# Designing a two-helix minibinder for a DUF3782 domain-containing protein

The chemical problem here is covering a long, exposed helical surface on which greasy side chains alternate with charged and polar ones. A binder has to bury the former without stranding the latter. The target is a DUF3782 domain-containing protein from Gammaproteobacteria, possibly just one domain of it, and the binder has 74 residues.

Nothing here is measured: the structures are models, and each ranking reflects a computed interface score that predicts binding.

Target sequence: MTDQELKDLVASLAINQQKMSEEAALSRQEAAISRQEVDRALKETDKAIKELSKQIGGIANKFGSFTEGLALPSMTKILSEQFGMTTINPSVRVRDKSGNEQEIDVLAYTNGDINTAIIVEVKSHLREEGIEQLLKQCRNFRVLFPELADKKLYGILAAVDASQQLQQKVLAQGLYFAKIHDEQFSLCVPKDFKPFCFTAH

Starting binder: SDAEKIRLAARLNRLLARLQKTYEEIQAVAAKIENGGGGDEEDRERLFRLFRIAYRLIRIQRRIRSRIRRLQAQ

Folding the sequences together gives this model.
Amino acid sequence: MTDQELKDLVASLAINQQKMSEEAALSRQEAAISRQEVDRALKETDKAIKELSKQIGGIANKFGSFTEGLALPSMTKILSEQFGMTTINPSVRVRDKSGNEQEIDVLAYTNGDINTAIIVEVKSHLREEGIEQLLKQCRNFRVLFPELADKKLYGILAAVDASQQLQQKVLAQGLYFAKIHDEQFSLCVPKDFKPFCFTAH
Amino acid sequence: SDAEKIRLAARLNRLLARLQKTYEEIQAVAAKIENGGGGDEEDRERLFRLFRIAYRLIRIQRRIRSRIRRLQAQ
């Protein structure tokens, strides 16, 4: 190899190294911009989907039978696993002595040492009237179900859509609150929550 | 990993488009039922199917978001 051939080789390698370095820097810049754009698009898409699901839930409120069907599997799991309920009756209809018909979305109970009953009310969109409805059902429980009158009684309000203010009102009444996440209801109560037991008299 | 995040973002965009169309159909059927004094059973069945589609799309979106969070933790 001549001295000129060696100089030509070294010059060629330097040019190639510079070209490769410039291409790598451009590629890194393009990747960084692409990652930033993807992260922004993901955040905006997640926000839009969350808003749409909230609006869909609001319309679903007007058609309550769908919401009850959505709630039942996860509420059944909560009632059996977290409260120890052994009898779970969906869509209980009862007529009082005055001829008024009442419907309870879920009635659960168990005998023995736990000796507890739970009324669940399911709402697509929670309003104050829904809280009053559940409270009235709890207060009238022993008149409507004399065969269960010796049991401790608690109420659960399950809602797809509820304002933070109304959620606080539910908890302040001593009612459990359940909120939907990923088509499953879960209890949503503060650490210091104290449920009210609707005892006889 | 970056390639998977881009594919997941494209899936979320397609999911959003489908959810938007489903929402528009829900609005139309719900309005028909309200204007018709409660609607007929066919309209109520259609609305129920549309809600099931909407909540399925939301569930898929939540699974995709969970996958993205796992990728970001790596």

Replacements are always in the binder, and the residues they contact are the target's. Each variant is compared with the baseline, the best design up to that point.

## 1. I26→P/I68→P

Putting a proline in each helix ranks far worse, and the starting design stays the baseline. Binder I26 in helix 1 normally rests on target I56 and I59, and I68 in helix 2 on target L42. The variant has no reliable pose, probably because proline lacks the backbone NH needed within a helix.

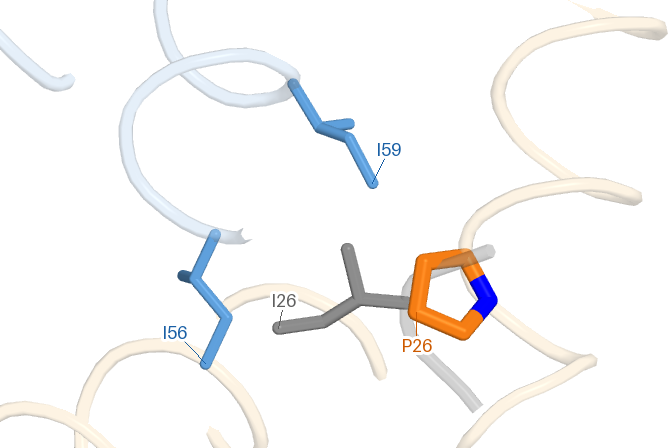
I26→P laid onto the earlier pose near target I56 and I59, with the old side chain gray, the new one orange and target residues blue. These views use one predicted model apiece and draw its polar contacts as dashes; the text follows the consensus of the predictions, so the two can differ.

## 2. Y23→F/Q61→M

This pair ranks higher and becomes the baseline. In helix 1, F23 keeps the tyrosine's packing on target L52, Q55 and I56, but loses I59 and the hydrogen bond to Q55. In helix 2, position 61 moves from target I49 to T45. Both side chains are less polar, which may suit this greasy stretch, but the whole pose shifts and neither can take the credit.

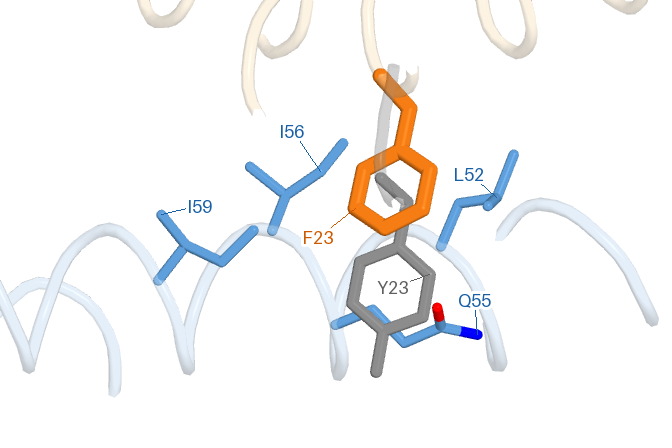
Y23→F with target L52, Q55, I56 and I59.

## 3. F48→P/R52→I

These helix 2 replacements rank better, and both are carried forward. R52 only grazes target E183, whereas I52 packs against L70, V160 and I180, a nonpolar patch that plausibly prefers a branched hydrocarbon to a charge. P48 keeps the phenylalanine's contact with target L70 and adds F66. Lying nearer the start of its helix may make this proline easier to accommodate.

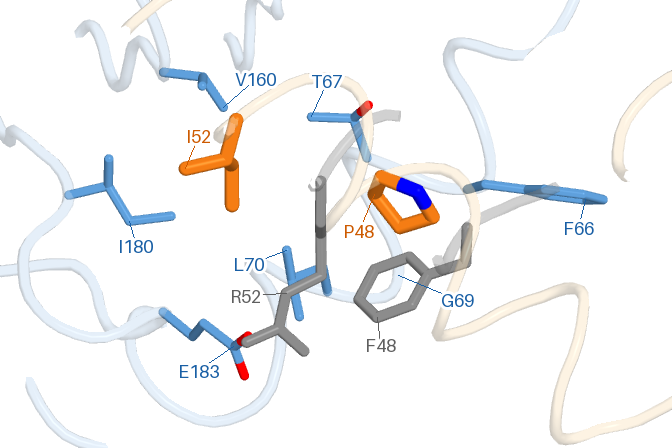
F48→P/R52→I with target F66, L70, V160, I180 and E183.

## 4. L12→D/R59→F

The variant ranks lower and is dropped. In helix 1, D12 trades leucine's packing on target T45 for a hydrogen bond, which may not repay the cost of partly burying a carboxylate. In helix 2, F59 gives up arginine's salt bridge to target D161 and finds no steady partner.

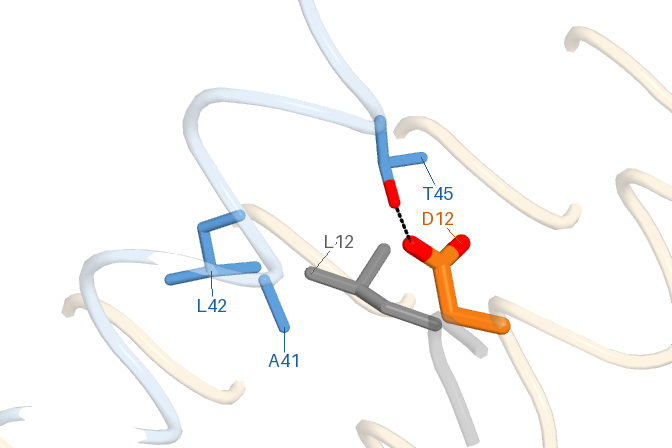
L12→D with target A41, L42 and T45.

## 5. N13→Q/A54→N

The result is a worse rank, so the baseline stands. In helix 1, Q13 packs on target A41 and hydrogen-bonds to E44, both of which asparagine only brushes. In helix 2, N54 still meets target I56, but now with a polar amide. That mismatch, or asparagine's weak helix preference, may outweigh the added contacts.

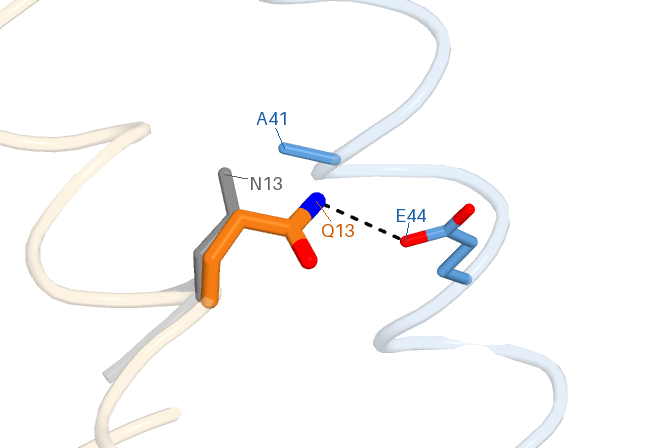
N13→Q with target A41 and E44.

## 6. P48→F/Y55→F

The rank is essentially unchanged, and neither helix 2 replacement is kept. F48 keeps target L70 and exchanges F66 for S65, V160 and F185. F55 retains the tyrosine's contacts with target I56, S124, H125 and D161, and adds V160. Meanwhile binder I33, R44 and L47 all leave target F66, so gains and losses may cancel.

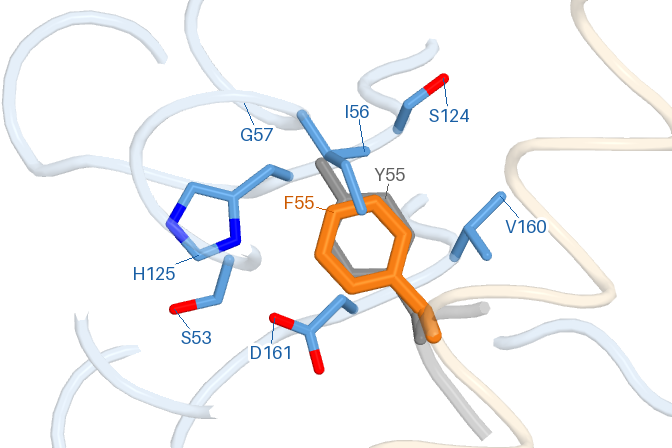
Y55→F with target I56, S124, H125, V160 and D161.

## 7. R59→K/M61→A

These two helix 2 replacements rank level with the baseline, which stays. K59 only skims target D161, where arginine forms a salt bridge. A61 loses methionine's packing on target T45 and hardly reaches I49. Neither original contact seems essential here.

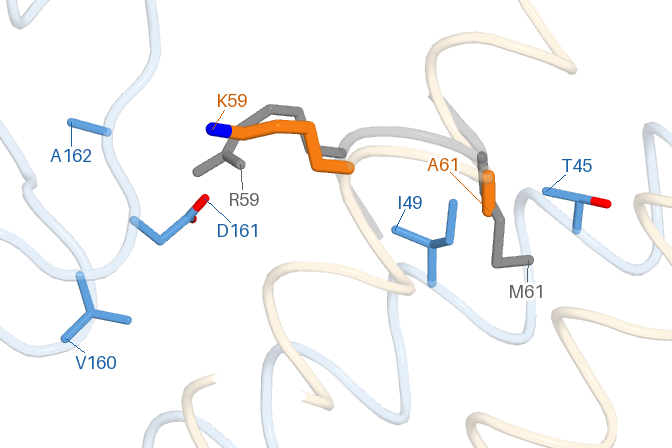
R59→K/M61→A with target T45, I49 and D161.

## 8. L12→M/F23→W

This helix 1 pair ranks higher and forms the new baseline. W23 keeps target L52, Q55 and I56, adds I59 and hydrogen-bonds to Q55. An indole offers both a broad nonpolar face and an NH donor, which seems a good match for this mixed patch. Position 12 moves from target T45 to I49, and binder N13 gains a hydrogen bond to T45. Either replacement could drive the gain.

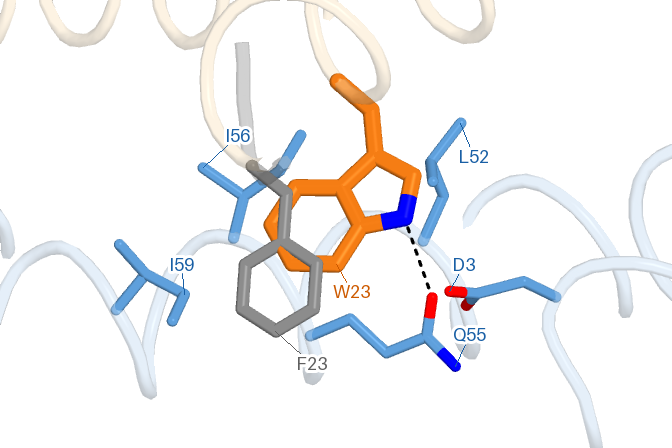
F23→W with target L52, Q55, I56 and I59.

## 9. N13→V/L47→Y

The variant ranks much lower and is discarded. V13 in helix 1 cannot make asparagine's hydrogen bond to target T45. Y47 in helix 2 contacts target F63 and F66 just as leucine does, but binder F51 loses F63, hinting that the larger ring disturbs nearby packing.

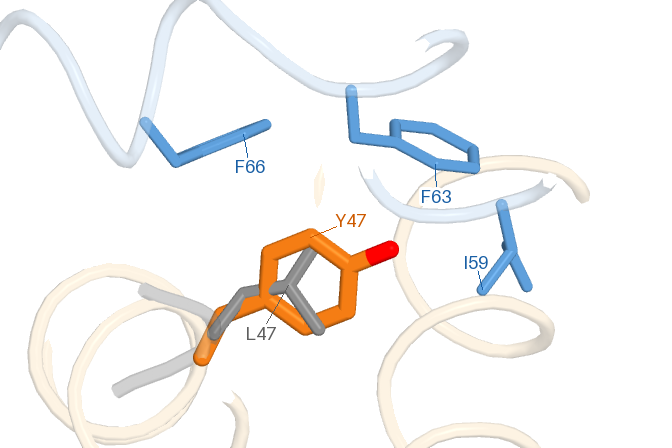
L47→Y with target I59, F63 and F66.

## 10. P48→Y/Y55→F

With these helix 2 replacements the design ranks far worse, so neither is kept. Y48 holds target F66 but loses L70. F55 keeps target I56 and D161 and gains A60, but leaves S124 and H125. Since F55 also appears in the neutral variant 6, the missing hydroxyl alone is a doubtful explanation; Y48 or the changed baseline may matter.

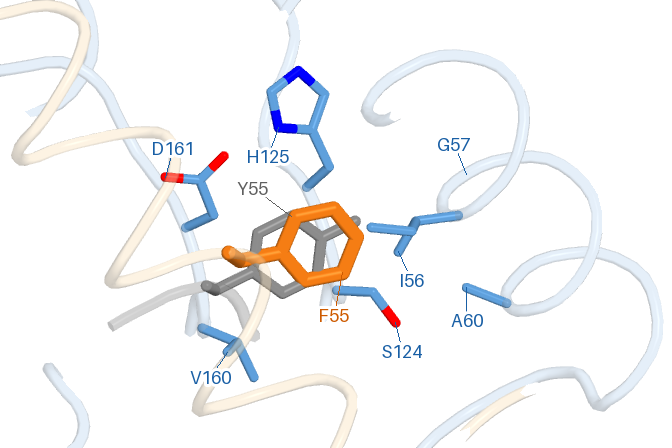
Y55→F with target I56, A60, S124, H125 and D161.

## 11. E34→W/I52→K

This combination ranks far lower, leaving the baseline in place. No dependable pose emerges. In the baseline, E34 in helix 1 forms a salt bridge with target K62 and touches F63, while I52 in helix 2 lies against target I180 and E183. Losing the ion pair or putting a charge beside a nonpolar patch could each be costly.

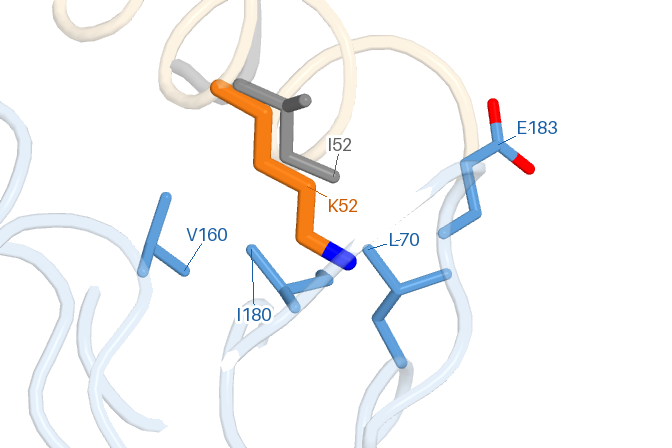
I52→K laid onto the earlier pose near target L70, V160, I180 and E183.

## 12. L16→Q/R49→K

The pair ranks about the same and is not adopted. In helix 1, L16 packs against target V10, T45 and A48, while Q16 keeps only A48. In helix 2, K49 still lies against target E183, but without arginine's salt bridge. New packing by binder M12 and A30 may compensate.

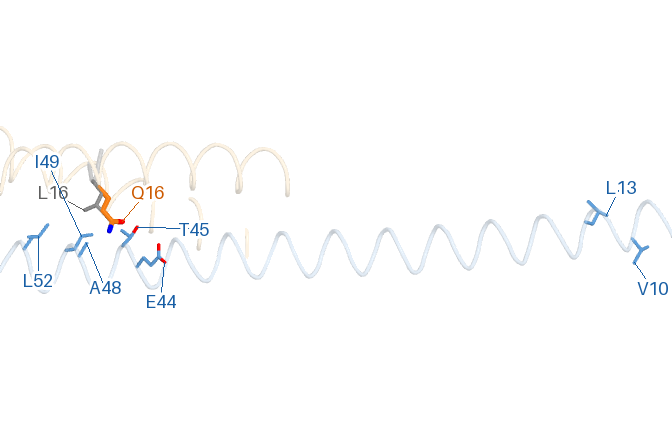
L16→Q with target V10, T45 and A48.

## 13. L16→M/R44→Y

Here the design ranks much worse and is set aside. M16 in helix 1 keeps target T45 and A48 but loses V10, and Y44 in helix 2 touches target F66 as arginine does. These modest changes explain little, although binder N13, L19 and F51 also lose contacts.

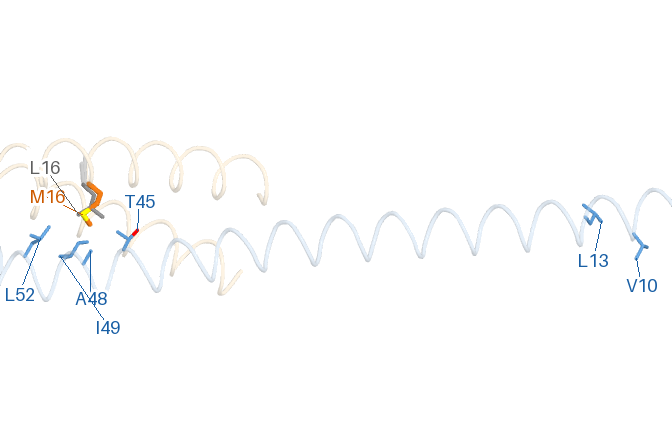
L16→M with target V10, T45 and A48.

## 14. N13→K/Y55→L

A far lower rank leaves the baseline unchanged. K13 in helix 1 loses the hydrogen bond to target T45 and merely grazes A41. L55 in helix 2 touches target V160 and D161 but gives up I56, S124 and H125. Leucine may be too short to span the target's helix and loops as the ring does.

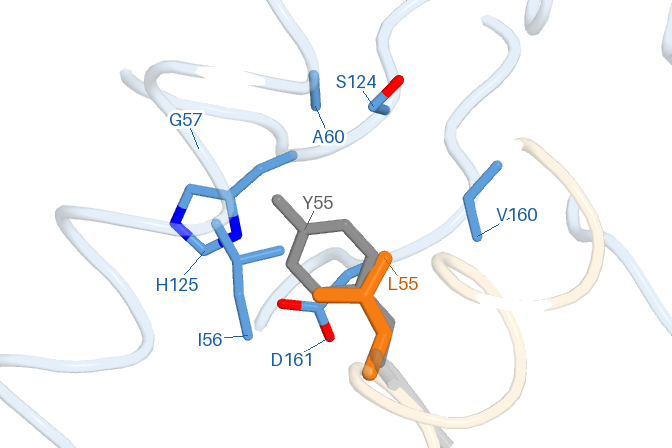
Y55→L with target I56, S124, H125, V160 and D161.

## 15. E34→W/Y55→L

This variant ranks far worse and is rejected. It removes helix 1's salt bridge to target K62 along with helix 2's ring against target I56 and the loops, and the model cannot place it with confidence. Both variants containing W34 lack a reliable pose, which casts suspicion on that residue without isolating it.

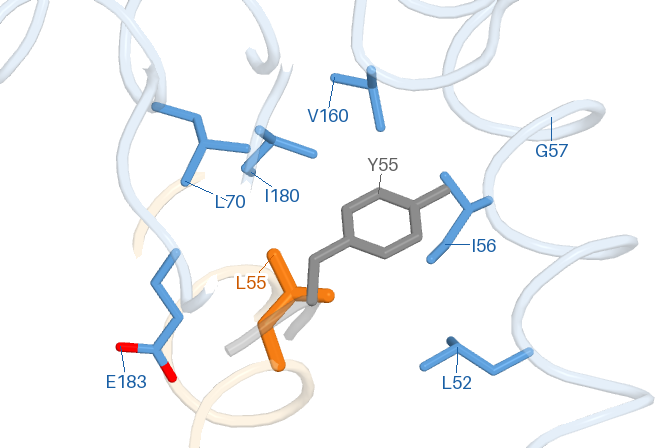
Y55→L laid onto the earlier pose near target I56, L70 and V160.

## 16. L16→Q/R49→F

These replacements rank much lower, and the baseline holds. Q16 in helix 1 again keeps only target A48, and F49 in helix 2 lies against target E183. The only sequence difference from the neutral variant 12 is phenylalanine instead of lysine at 49. Neither forms the salt bridge, so the likelier issue is having a nonpolar ring rather than a positive charge beside the carboxylate.

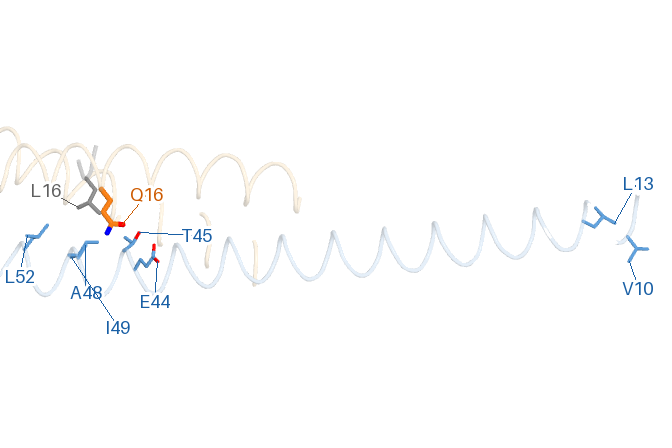
L16→Q with target V10, T45 and A48.

## 17. R44→I/R69→H

The rank barely moves, so these helix 2 replacements are not kept. I44 preserves arginine's packing on target F66. H69 loses the salt bridge to target D46 and has no stable contact, while binder K5 gains a bridge to target D39, perhaps offsetting the loss.

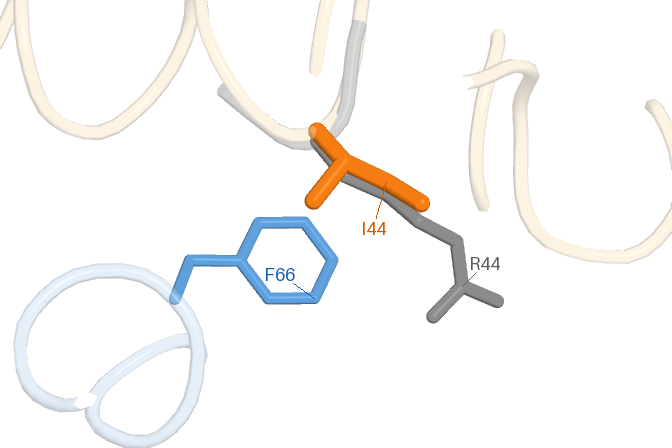
R44→I with target F66.

## 18. I33→L/Y55→L

The design ranks far worse, and the baseline stays. In helix 1, position 33 switches from target F66 to F63. In helix 2, L55 touches target S124 and V160 but loses I56, H125 and D161. All three L55 variants fall steeply, suggesting that the ring matters, though each carries a second replacement.

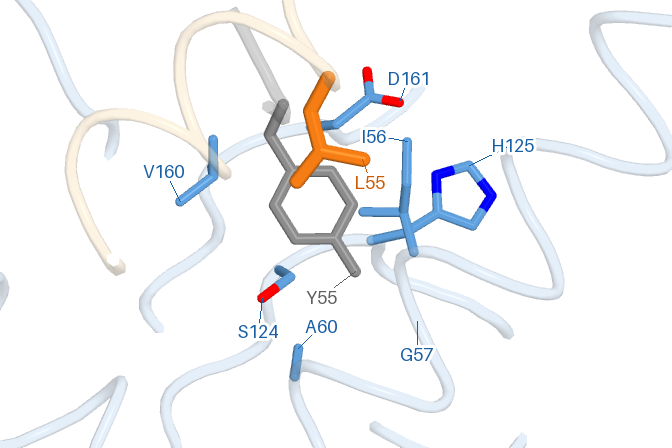
Y55→L with target I56, S124, H125, V160 and D161.

## What this target wants from a binder

The best design is variant 8, which carries L12→M, Y23→W, F48→P, R52→I and Q61→M. It ranks far better than the start, and its predicted interface is confident.

Final binder: SDAEKIRLAARMNRLLARLQKTWEEIQAVAAKIENGGGGDEEDRERLPRLFIIAYRLIRIMRRIRSRIRRLQAQ

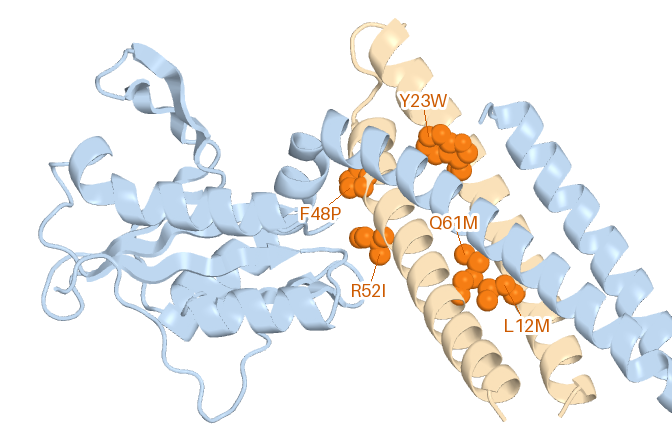
The final complex, with the target pale blue, the binder pale orange and side chains that differ from the start as orange spheres.

The predictions favor a nonpolar core along the target helix. Binder M12 and M61 cover target I49, while L19 and A54 meet I56. At 23, tryptophan combines packing from target L52 to I59 with a hydrogen bond to Q55. Binder L47, P48 and F51 cover the area around target F63 and F66, and several steep drops coincide with F51 losing F63. Nearer the target's strand and loops, the models favor a branched hydrophobe at 52 and an aromatic ring at 55.

Around that core, they favor asparagine at 13 near target T45, glutamate at 34 facing K62, and a positive side chain at 49 facing E183. The salt bridges from binder R59 and R69 appear more negotiable.

The predictions argue against proline at 26 and 68, charge at 12 or 52, polarity at 54, large rings at 34, 47 or 49, and leucine at 55. Because replacements come in pairs, most of these single-position preferences remain inferences.